# Exploring substitutions in a minibinder against a DUF3822 family protein

The target, a DUF3822 family protein: MPVAYNIHPAFTVDDETLLETDLTACHLLVLVGSGTFSYVVYEPVAKKFLALKSYHFQPQKIALADLEMIEEVFEVDKLLFTAFRSVLLAFDTGSGVLVPQQYFNAGLKKDYLHLVQPEKVQEAVLSDLIYGQPFVNVYSLDKDLVGFLRKEFSSDLVIHASSALLLAYPMDFDFNNEKGIAFVEVQRNAITITIYKAGKLLIHQEAEYQSGLDVVYTVVNTLRLLGMDEKEVKVKLSGALVKDNAVYQEMYKFIPNLEWAQRLPGFSYISKMQEIPGYYFHNLYALALCV

The starting binder: DEIEEMKEWIEQLASNELFEIGREIISGGGRREAEEEFEELLEAAVELVRKVFGIDDEDEIEEIEEELFPAFVFSVLFGLQQ

The two are predicted to dock like this:
Amino acid sequence: MPVAYNIHPAFTVDDETLLETDLTACHLLVLVGSGTFSYVVYEPVAKKFLALKSYHFQPQKIALADLEMIEEVFEVDKLLFTAFRSVLLAFDTGSGVLVPQQYFNAGLKKDYLHLVQPEKVQEAVLSDLIYGQPFVNVYSLDKDLVGFLRKEFSSDLVIHASSALLLAYPMDFDFNNEKGIAFVEVQRNAITITIYKAGKLLIHQEAEYQSGLDVVYTVVNTLRLLGMDEKEVKVKLSGALVKDNAVYQEMYKFIPNLEWAQRLPGFSYISKMQEIPGYYFHNLYALALCV
Amino acid sequence: DEIEEMKEWIEQLASNELFEIGREIISGGGRREAEEEFEELLEAAVELVRKVFGIDDEDEIEEIEEELFPAFVFSVLFGLQQ
């Protein structure tokens, strides 16, 4: 019996501008998350996002199920076969370790990563230089998933999604706050917390969570380990959240200076895309900083 | 001093894992298991510093461990307070 392939996107946002634009002059910015496959079409001269699609899959017990679902997307989404100027492949699966560039050795990529992460049998270990910053982001991806997407898009442009966010965070108006600022990117099963004080990066880490209260504990305890007070630090929240989400509700109770991440300055969006809260696809829009 | 900067970076990188080790002790998760996790993490951190800087002198390696140990213990003790 053939498996039914009724994949429908959770978000589809475009207008006639997409049909009126030479897509060979545009970038396709792709983001693969845990149980998600999303993309935007980005026009770099106008710095304008022309289309957005996001596919949400049912939670799976193994990573191979996500690859199977992504293969089904290619059966139904014809835009993916367009000859774009380039295709950027960003992954939000797994976490990266930021290694100071001055003692980064490419032969030791696994050693840095596996200080705090278990080794995986089918891993591809990659690294991203963070432009203008003295860090290399080292991370692990599923070899089969990366191999499939590189082949289907004929693209070698691979990053971890956090590398794009690290380029985005210094653009925040509160970046140089002397009391500190914490950026919290929320995914289905994990958060990524990135903390700065007076423009200096202090920590960048992923933590798994099961409840909204787990997220509050992680944020507060991480701040306290750095000698910072959650009552004084500004916290910026981003990710696929709505106001009745348990993570937001618990954070709102305990974090007095909680704000939603704002859209990146200097970009424009088709009007339908502006109806989506800017914080929701913050990680996806940030990919434009990498092309 | 590059070695000092790397040790500070390692302390930050390991801090959340060390905090969780402290929480395991409080929750009754087994002190022996937590001690093994601590020792493995400290040993891996020392080995990483050794590899990055090409250090073969056993006295120098021991000094690295002696400098990392108090910071690692501090992170565990912070977890115990939870």

All structures and outcomes here are computed predictions, not measurements.

## Step 1

When glutamine 12 to leucine and leucine 13 to isoleucine are modeled, the complex is about as stable as before. In the binder's first helix, Leu12 adds packing against target Ile203, while Ile13 keeps its hydrophobic partners but loses a backbone hydrogen bond to target Gln205. Gain and loss may cancel, and the start remains the running best.

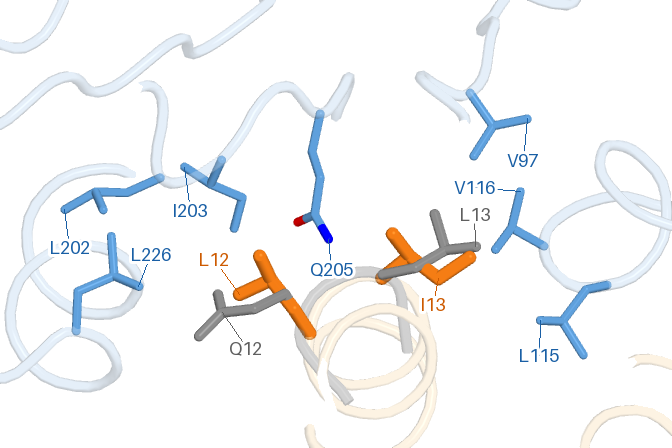
Glutamine 12 to leucine and leucine 13 to isoleucine (old gray, new orange), with target residues including Leu115, Ile203 and Gln205 in blue. These views use one predicted model apiece and draw its polar contacts as dashes; the text goes by what most predictions agree on, which may be fewer bonds.

## Step 2

Methionine 6 to phenylalanine and alanine 14 to leucine together stabilize the predicted complex. Met6 rests on target Tyr103, whereas Phe6 also reaches target Tyr112. Ala14 grazes target Val116, whereas Leu14 lies against target Leu115. Both larger side chains plausibly bury more nonpolar surface, and both are carried forward.

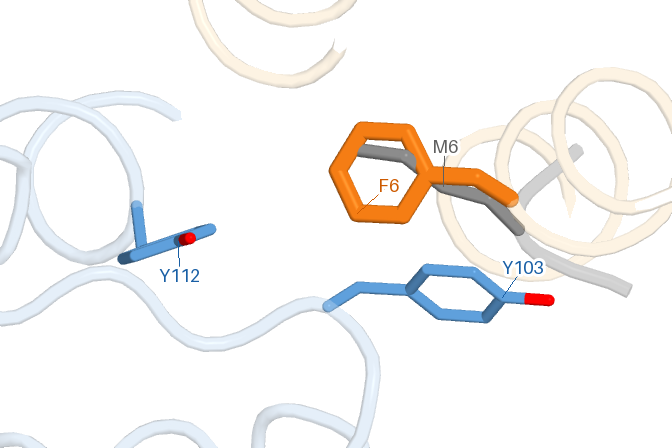
Methionine 6 to phenylalanine, beside target Tyr103 and Tyr112.

## Step 3

Evaluated with tryptophan 9 to isoleucine and isoleucine 10 to valine, the binder is predicted to bind far more weakly than the running best. No reliable pose emerges. Binder Ile10 has no stable contact, but Trp9 covers target Val97 through Pro100 and Tyr112 and hydrogen-bonds to the target's Leu98 backbone, making its loss the likelier cause.

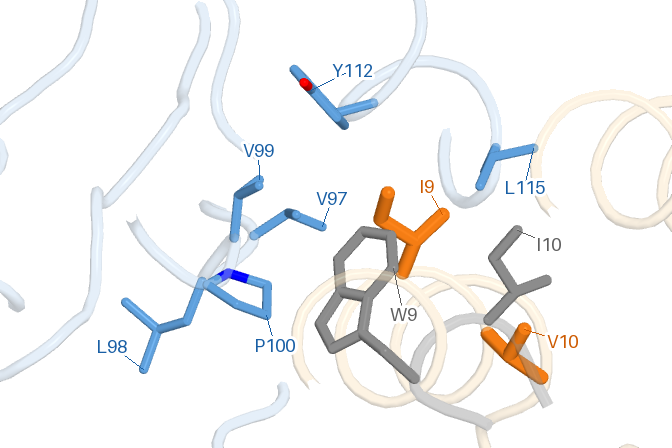
Tryptophan 9 to isoleucine and isoleucine 10 to valine, overlaid on the earlier pose near target Val97 through Pro100.

## Step 4

With glutamate 2, tryptophan 9 and phenylalanine 78 each changed to leucine, plus phenylalanine 53 to isoleucine, the predicted grip is far worse. The binder cannot be placed confidently. Its Trp9 ring is gone, as are the rings touching target Tyr103 and Leu225, and smaller side chains may cover these surfaces poorly.

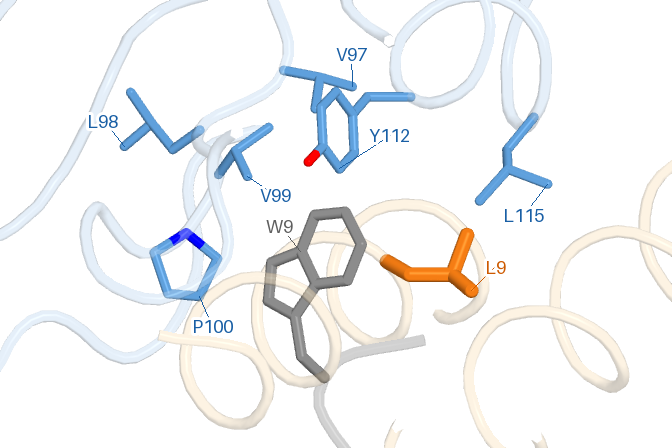
Tryptophan 9 to leucine, overlaid on the earlier pose near target Val97 through Pro100.

## Step 5

The expected effect of glutamate 5 to asparagine, leucines 14 and 48 to isoleucine, and glutamine 82 to glutamate is much weaker binding. Both isoleucines keep their partners, but Asn5 lacks the hydrogen bond to target Tyr103, and binder Phe6 and Val52 lose target Tyr112. A looser hold on these tyrosines may be responsible.

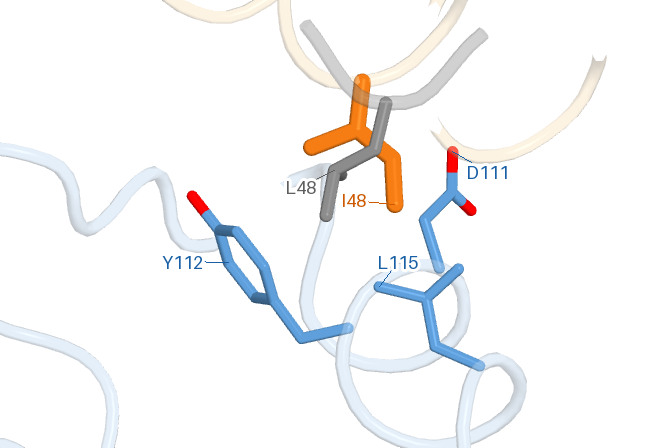
Leucine 48 to isoleucine, beside target Asp111, Tyr112 and Leu115.

## Step 6

Phenylalanine 6 to leucine, arginine 23 to glutamate, alanine 45 to valine and lysine 51 to tyrosine appear to impair predicted binding severely. The pose is uncertain. Possible costs include the binder's Phe6 ring, Arg23's hydrogen bond to target Tyr217, and Lys51's salt bridge with target Asp111, which neutral tyrosine cannot form.

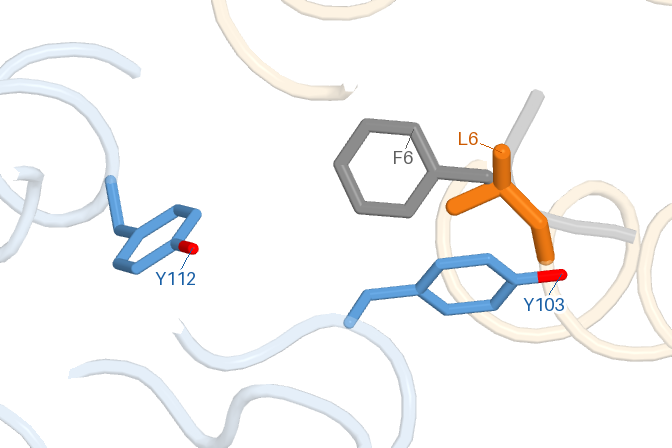
Phenylalanine 6 to leucine, with target Tyr103 and Tyr112.

## Step 7

When lysine 7 to isoleucine, glutamine 12 to arginine, leucine 13 to alanine and serine 15 to leucine are modeled, the complex is stabilized. Ser15 has no lasting contact, but Leu15 settles against target Ile203, Leu225 and Leu226. Arg12 keeps a hydrogen bond to the target's Leu202 backbone and also reaches Leu226. Covering this hydrophobic patch probably outweighs the packing that Ala13 gives up, while Ile7 makes no steady contact. All four enter the running best.

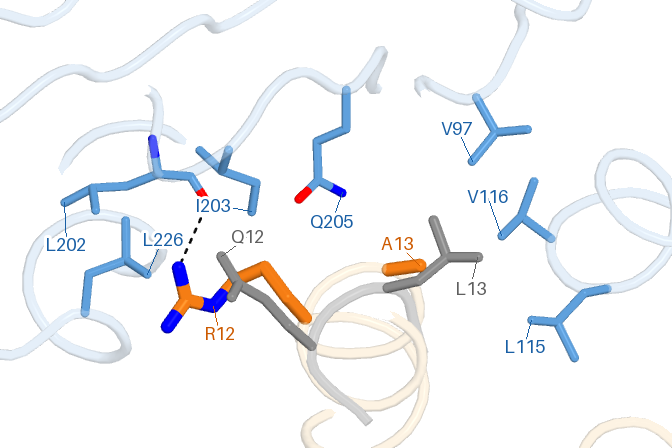
Glutamine 12 to arginine and leucine 13 to alanine, near target Val116, Leu202 and Leu226.

## Step 8

Tryptophan 9 to isoleucine with leucine 41 to tyrosine greatly destabilizes the predicted complex. Ile9 meets only target Pro100 and Tyr103, abandoning Val97 through Val99 and Leu115. It also has no ring NH to donate to the target's Leu98 backbone. Binder position 41 only skims target Leu115 either way.

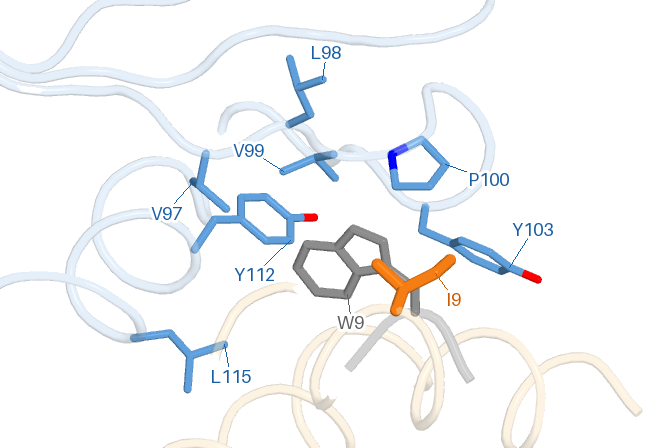
Tryptophan 9 to isoleucine, beside target Leu98, Pro100 and Tyr103.

## Step 9

Evaluated with phenylalanine 6 to aspartate, tryptophan 9 to arginine, and phenylalanines 19 and 53 to tyrosine, the binder is predicted to bind far more weakly. No dependable pose is found. Charges replace two rings facing the target's tyrosines and hydrophobic strand, where burying them would probably be costly.

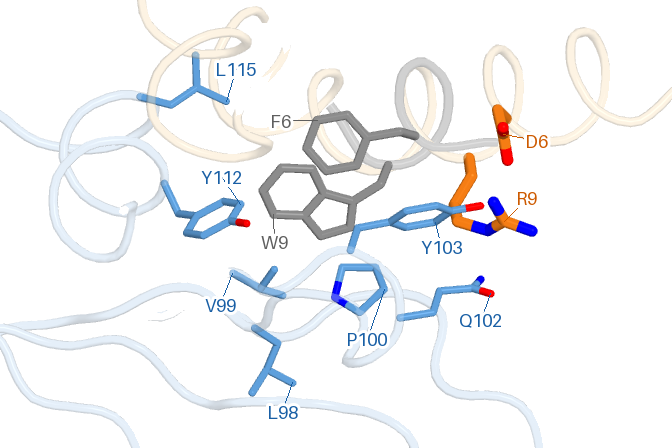
Tryptophan 9 to arginine and phenylalanine 6 to aspartate, overlaid on the earlier pose near target Leu98, Tyr103 and Tyr112.

## Step 10

With tryptophan 9 to isoleucine and phenylalanine 78 to glutamine, the modeled binder grips the target worse. Gln78, in the third helix, still contacts target Leu225. Ile9 again loses the hydrogen bond and most packing along the target strand, the likelier explanation.

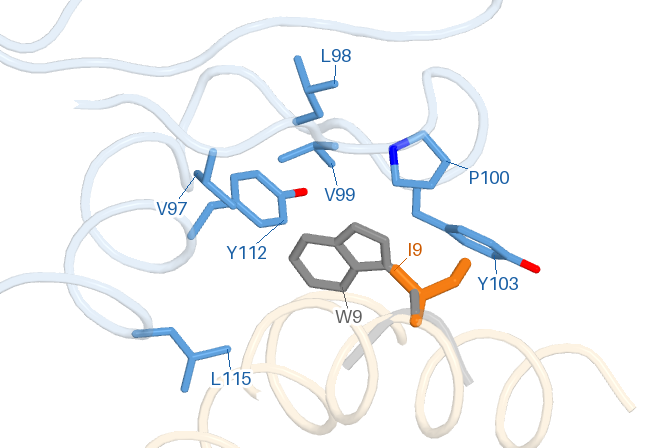
Tryptophan 9 to isoleucine, with target Val97 through Pro100 and Tyr103.

## Step 11

The expected effect of asparagine 16 to leucine and alanine 44 to lysine is neither stronger nor weaker binding. Leu16 trades a hydrogen bond to target Gln205 for packing against Gln205 and Thr222, while Lys44 bonds to the target's His114 backbone. The exchange seems even, and neither substitution is kept.

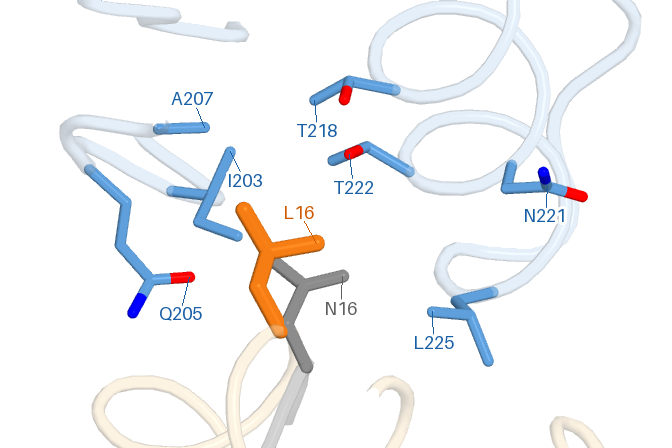
Asparagine 16 to leucine, beside target Gln205 and Thr222.

## Step 12

Isoleucine 10 to valine, asparagine 16 to arginine, arginine 23 to methionine and leucine 48 to asparagine appear to impair computed binding greatly. Binder positions 16 and 23 lose their hydrogen bonds to target Gln205 and Tyr217. In the second helix, Asn48 bonds to the target's Asp111 backbone, probably too little to replace leucine's packing against Asp111 and Tyr112.

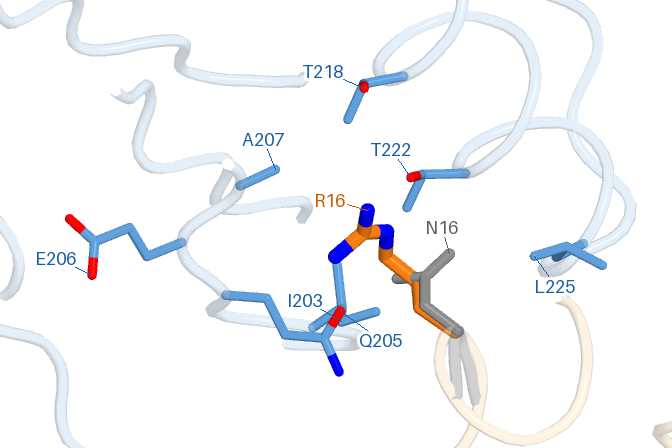
Asparagine 16 to arginine, near target Gln205 and Thr222.

## Step 13

When tryptophan 9 to isoleucine and alanine 44 to lysine are modeled, the complex is destabilized. Lys44 merely brushes the target and appeared harmless in step 11, which points to position 9. As in steps 8 and 10, Ile9 lets go of target Val97 through Val99, and binder Phe6 loses target Tyr112.

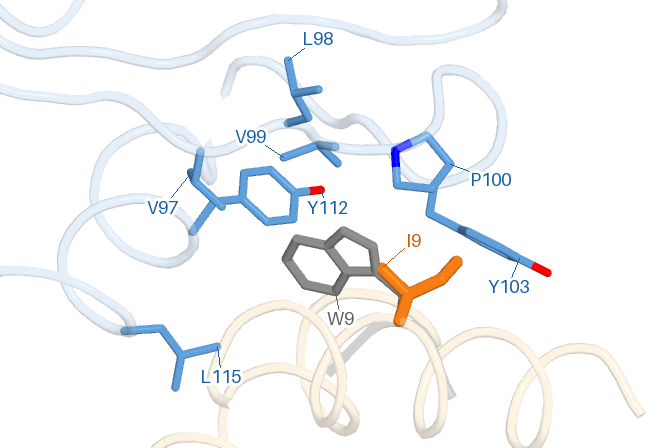
Tryptophan 9 to isoleucine, near target Leu98, Pro100 and Tyr112.

## Step 14

Phenylalanine 6 to leucine, alanine 13 to serine, asparagine 16 to aspartate and leucine 48 to asparagine sharply destabilize the predicted complex. Without a trustworthy pose, the new contacts are unknown. Binder Phe6 and Leu48 both lean on target Tyr112, so replacing them together may leave it poorly covered.

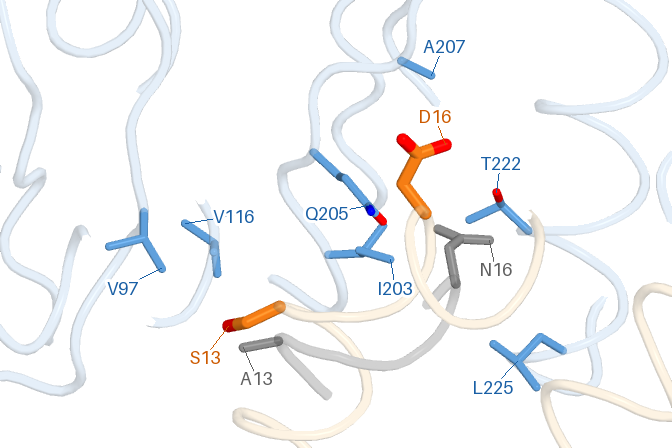
Asparagine 16 to aspartate and alanine 13 to serine, with target Val116 and Gln205.

## Step 15

Evaluated with asparagine 16 to proline and isoleucine 21 to valine, the binder is predicted to bind more weakly. Position 21 has no steady contact. Pro16 touches target Gln205 and Ala207 but loses the hydrogen bond. Proline may also distort the helix, since binder Arg12 and Leu15 both lose target Leu226.

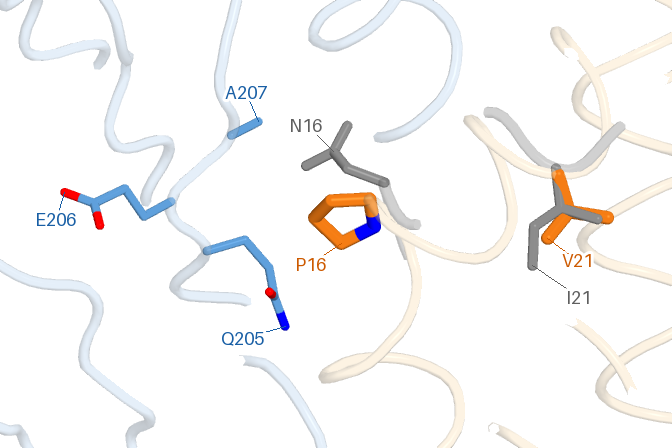
Asparagine 16 to proline and isoleucine 21 to valine, with the old binder overlaid on the new pose near target Gln205 through Ala207.

## Step 16

With glutamate 39 to aspartate and isoleucine 64 to valine, the predicted grip is about the same. Neither binder position steadily touches the target before or after, which probably explains the result. The running best stands.

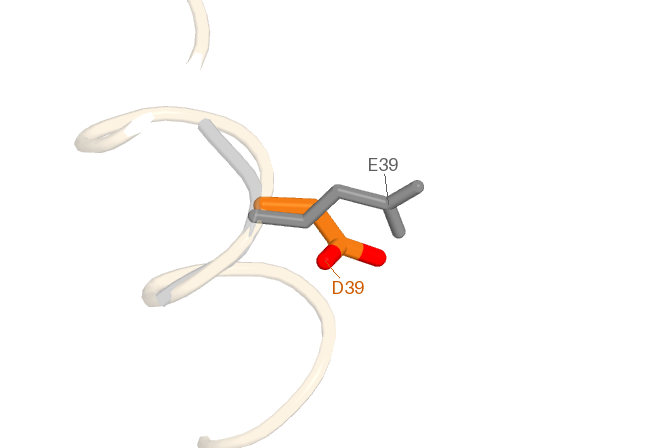
Glutamate 39 to aspartate, with no target residue close enough to draw.

## Step 17

The expected effect of glutamate 2 to glutamine and asparagine 16 to leucine is little change in binding. Gln2 keeps the backbone hydrogen bond and packing with target Tyr103, suggesting the charge is dispensable. Leu16 repeats its trade from step 11, and neither substitution is kept.

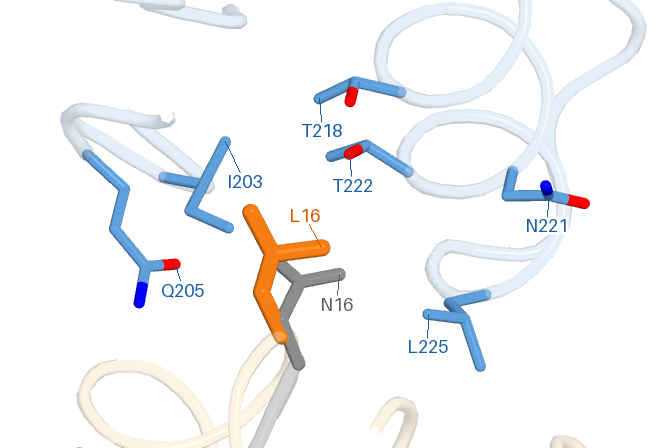
Asparagine 16 to leucine, near target Gln205 and Thr222.

## What the predictions favor

The best design combines the substitutions of steps 2 and 7 and is predicted to bind far better than the start, with a confidently modeled interface.

Its sequence: DEIEEFIEWIERALLNELFEIGREIISGGGRREAEEEFEELLEAAVELVRKVFGIDDEDEIEEIEEELFPAFVFSVLFGLQQ

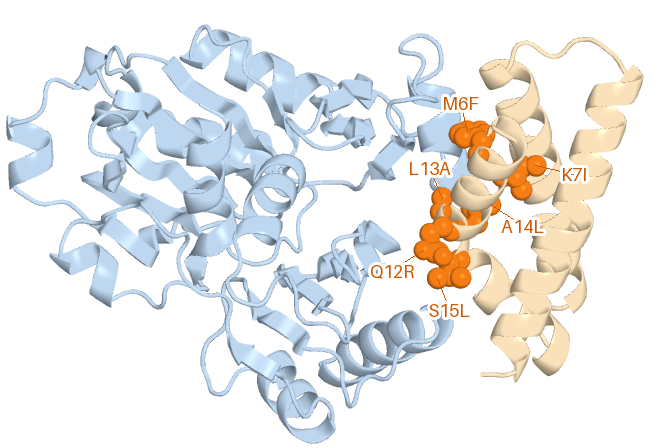
The final complex, with the target pale blue, the binder pale orange and side chains that differ from the start as orange spheres.

Because substitutions come in groups, individual roles are inferred. The predictions most consistently favor tryptophan at binder position 9, offering a broad ring to target Val97 through Pro100 and a hydrogen bond to the Leu98 backbone. They also favor aromatic Phe6 against target Tyr103 and Tyr112, and binder leucines at 14 (on target Leu115), 15 (on target Ile203, Leu225 and Leu226) and 48 (on target Tyr112).

Polar links accompany this packing: binder Glu5 to target Tyr103, Arg12 to the target's Leu202 backbone, Arg23 to target Tyr217 and Lys51 to target Asp111. Binder position 13 can be small, and 16 accepts asparagine or leucine.

The predictions disfavor combinations that replace binder Trp9, Phe6, Arg23 or Leu48, or that put proline or a charge at position 16.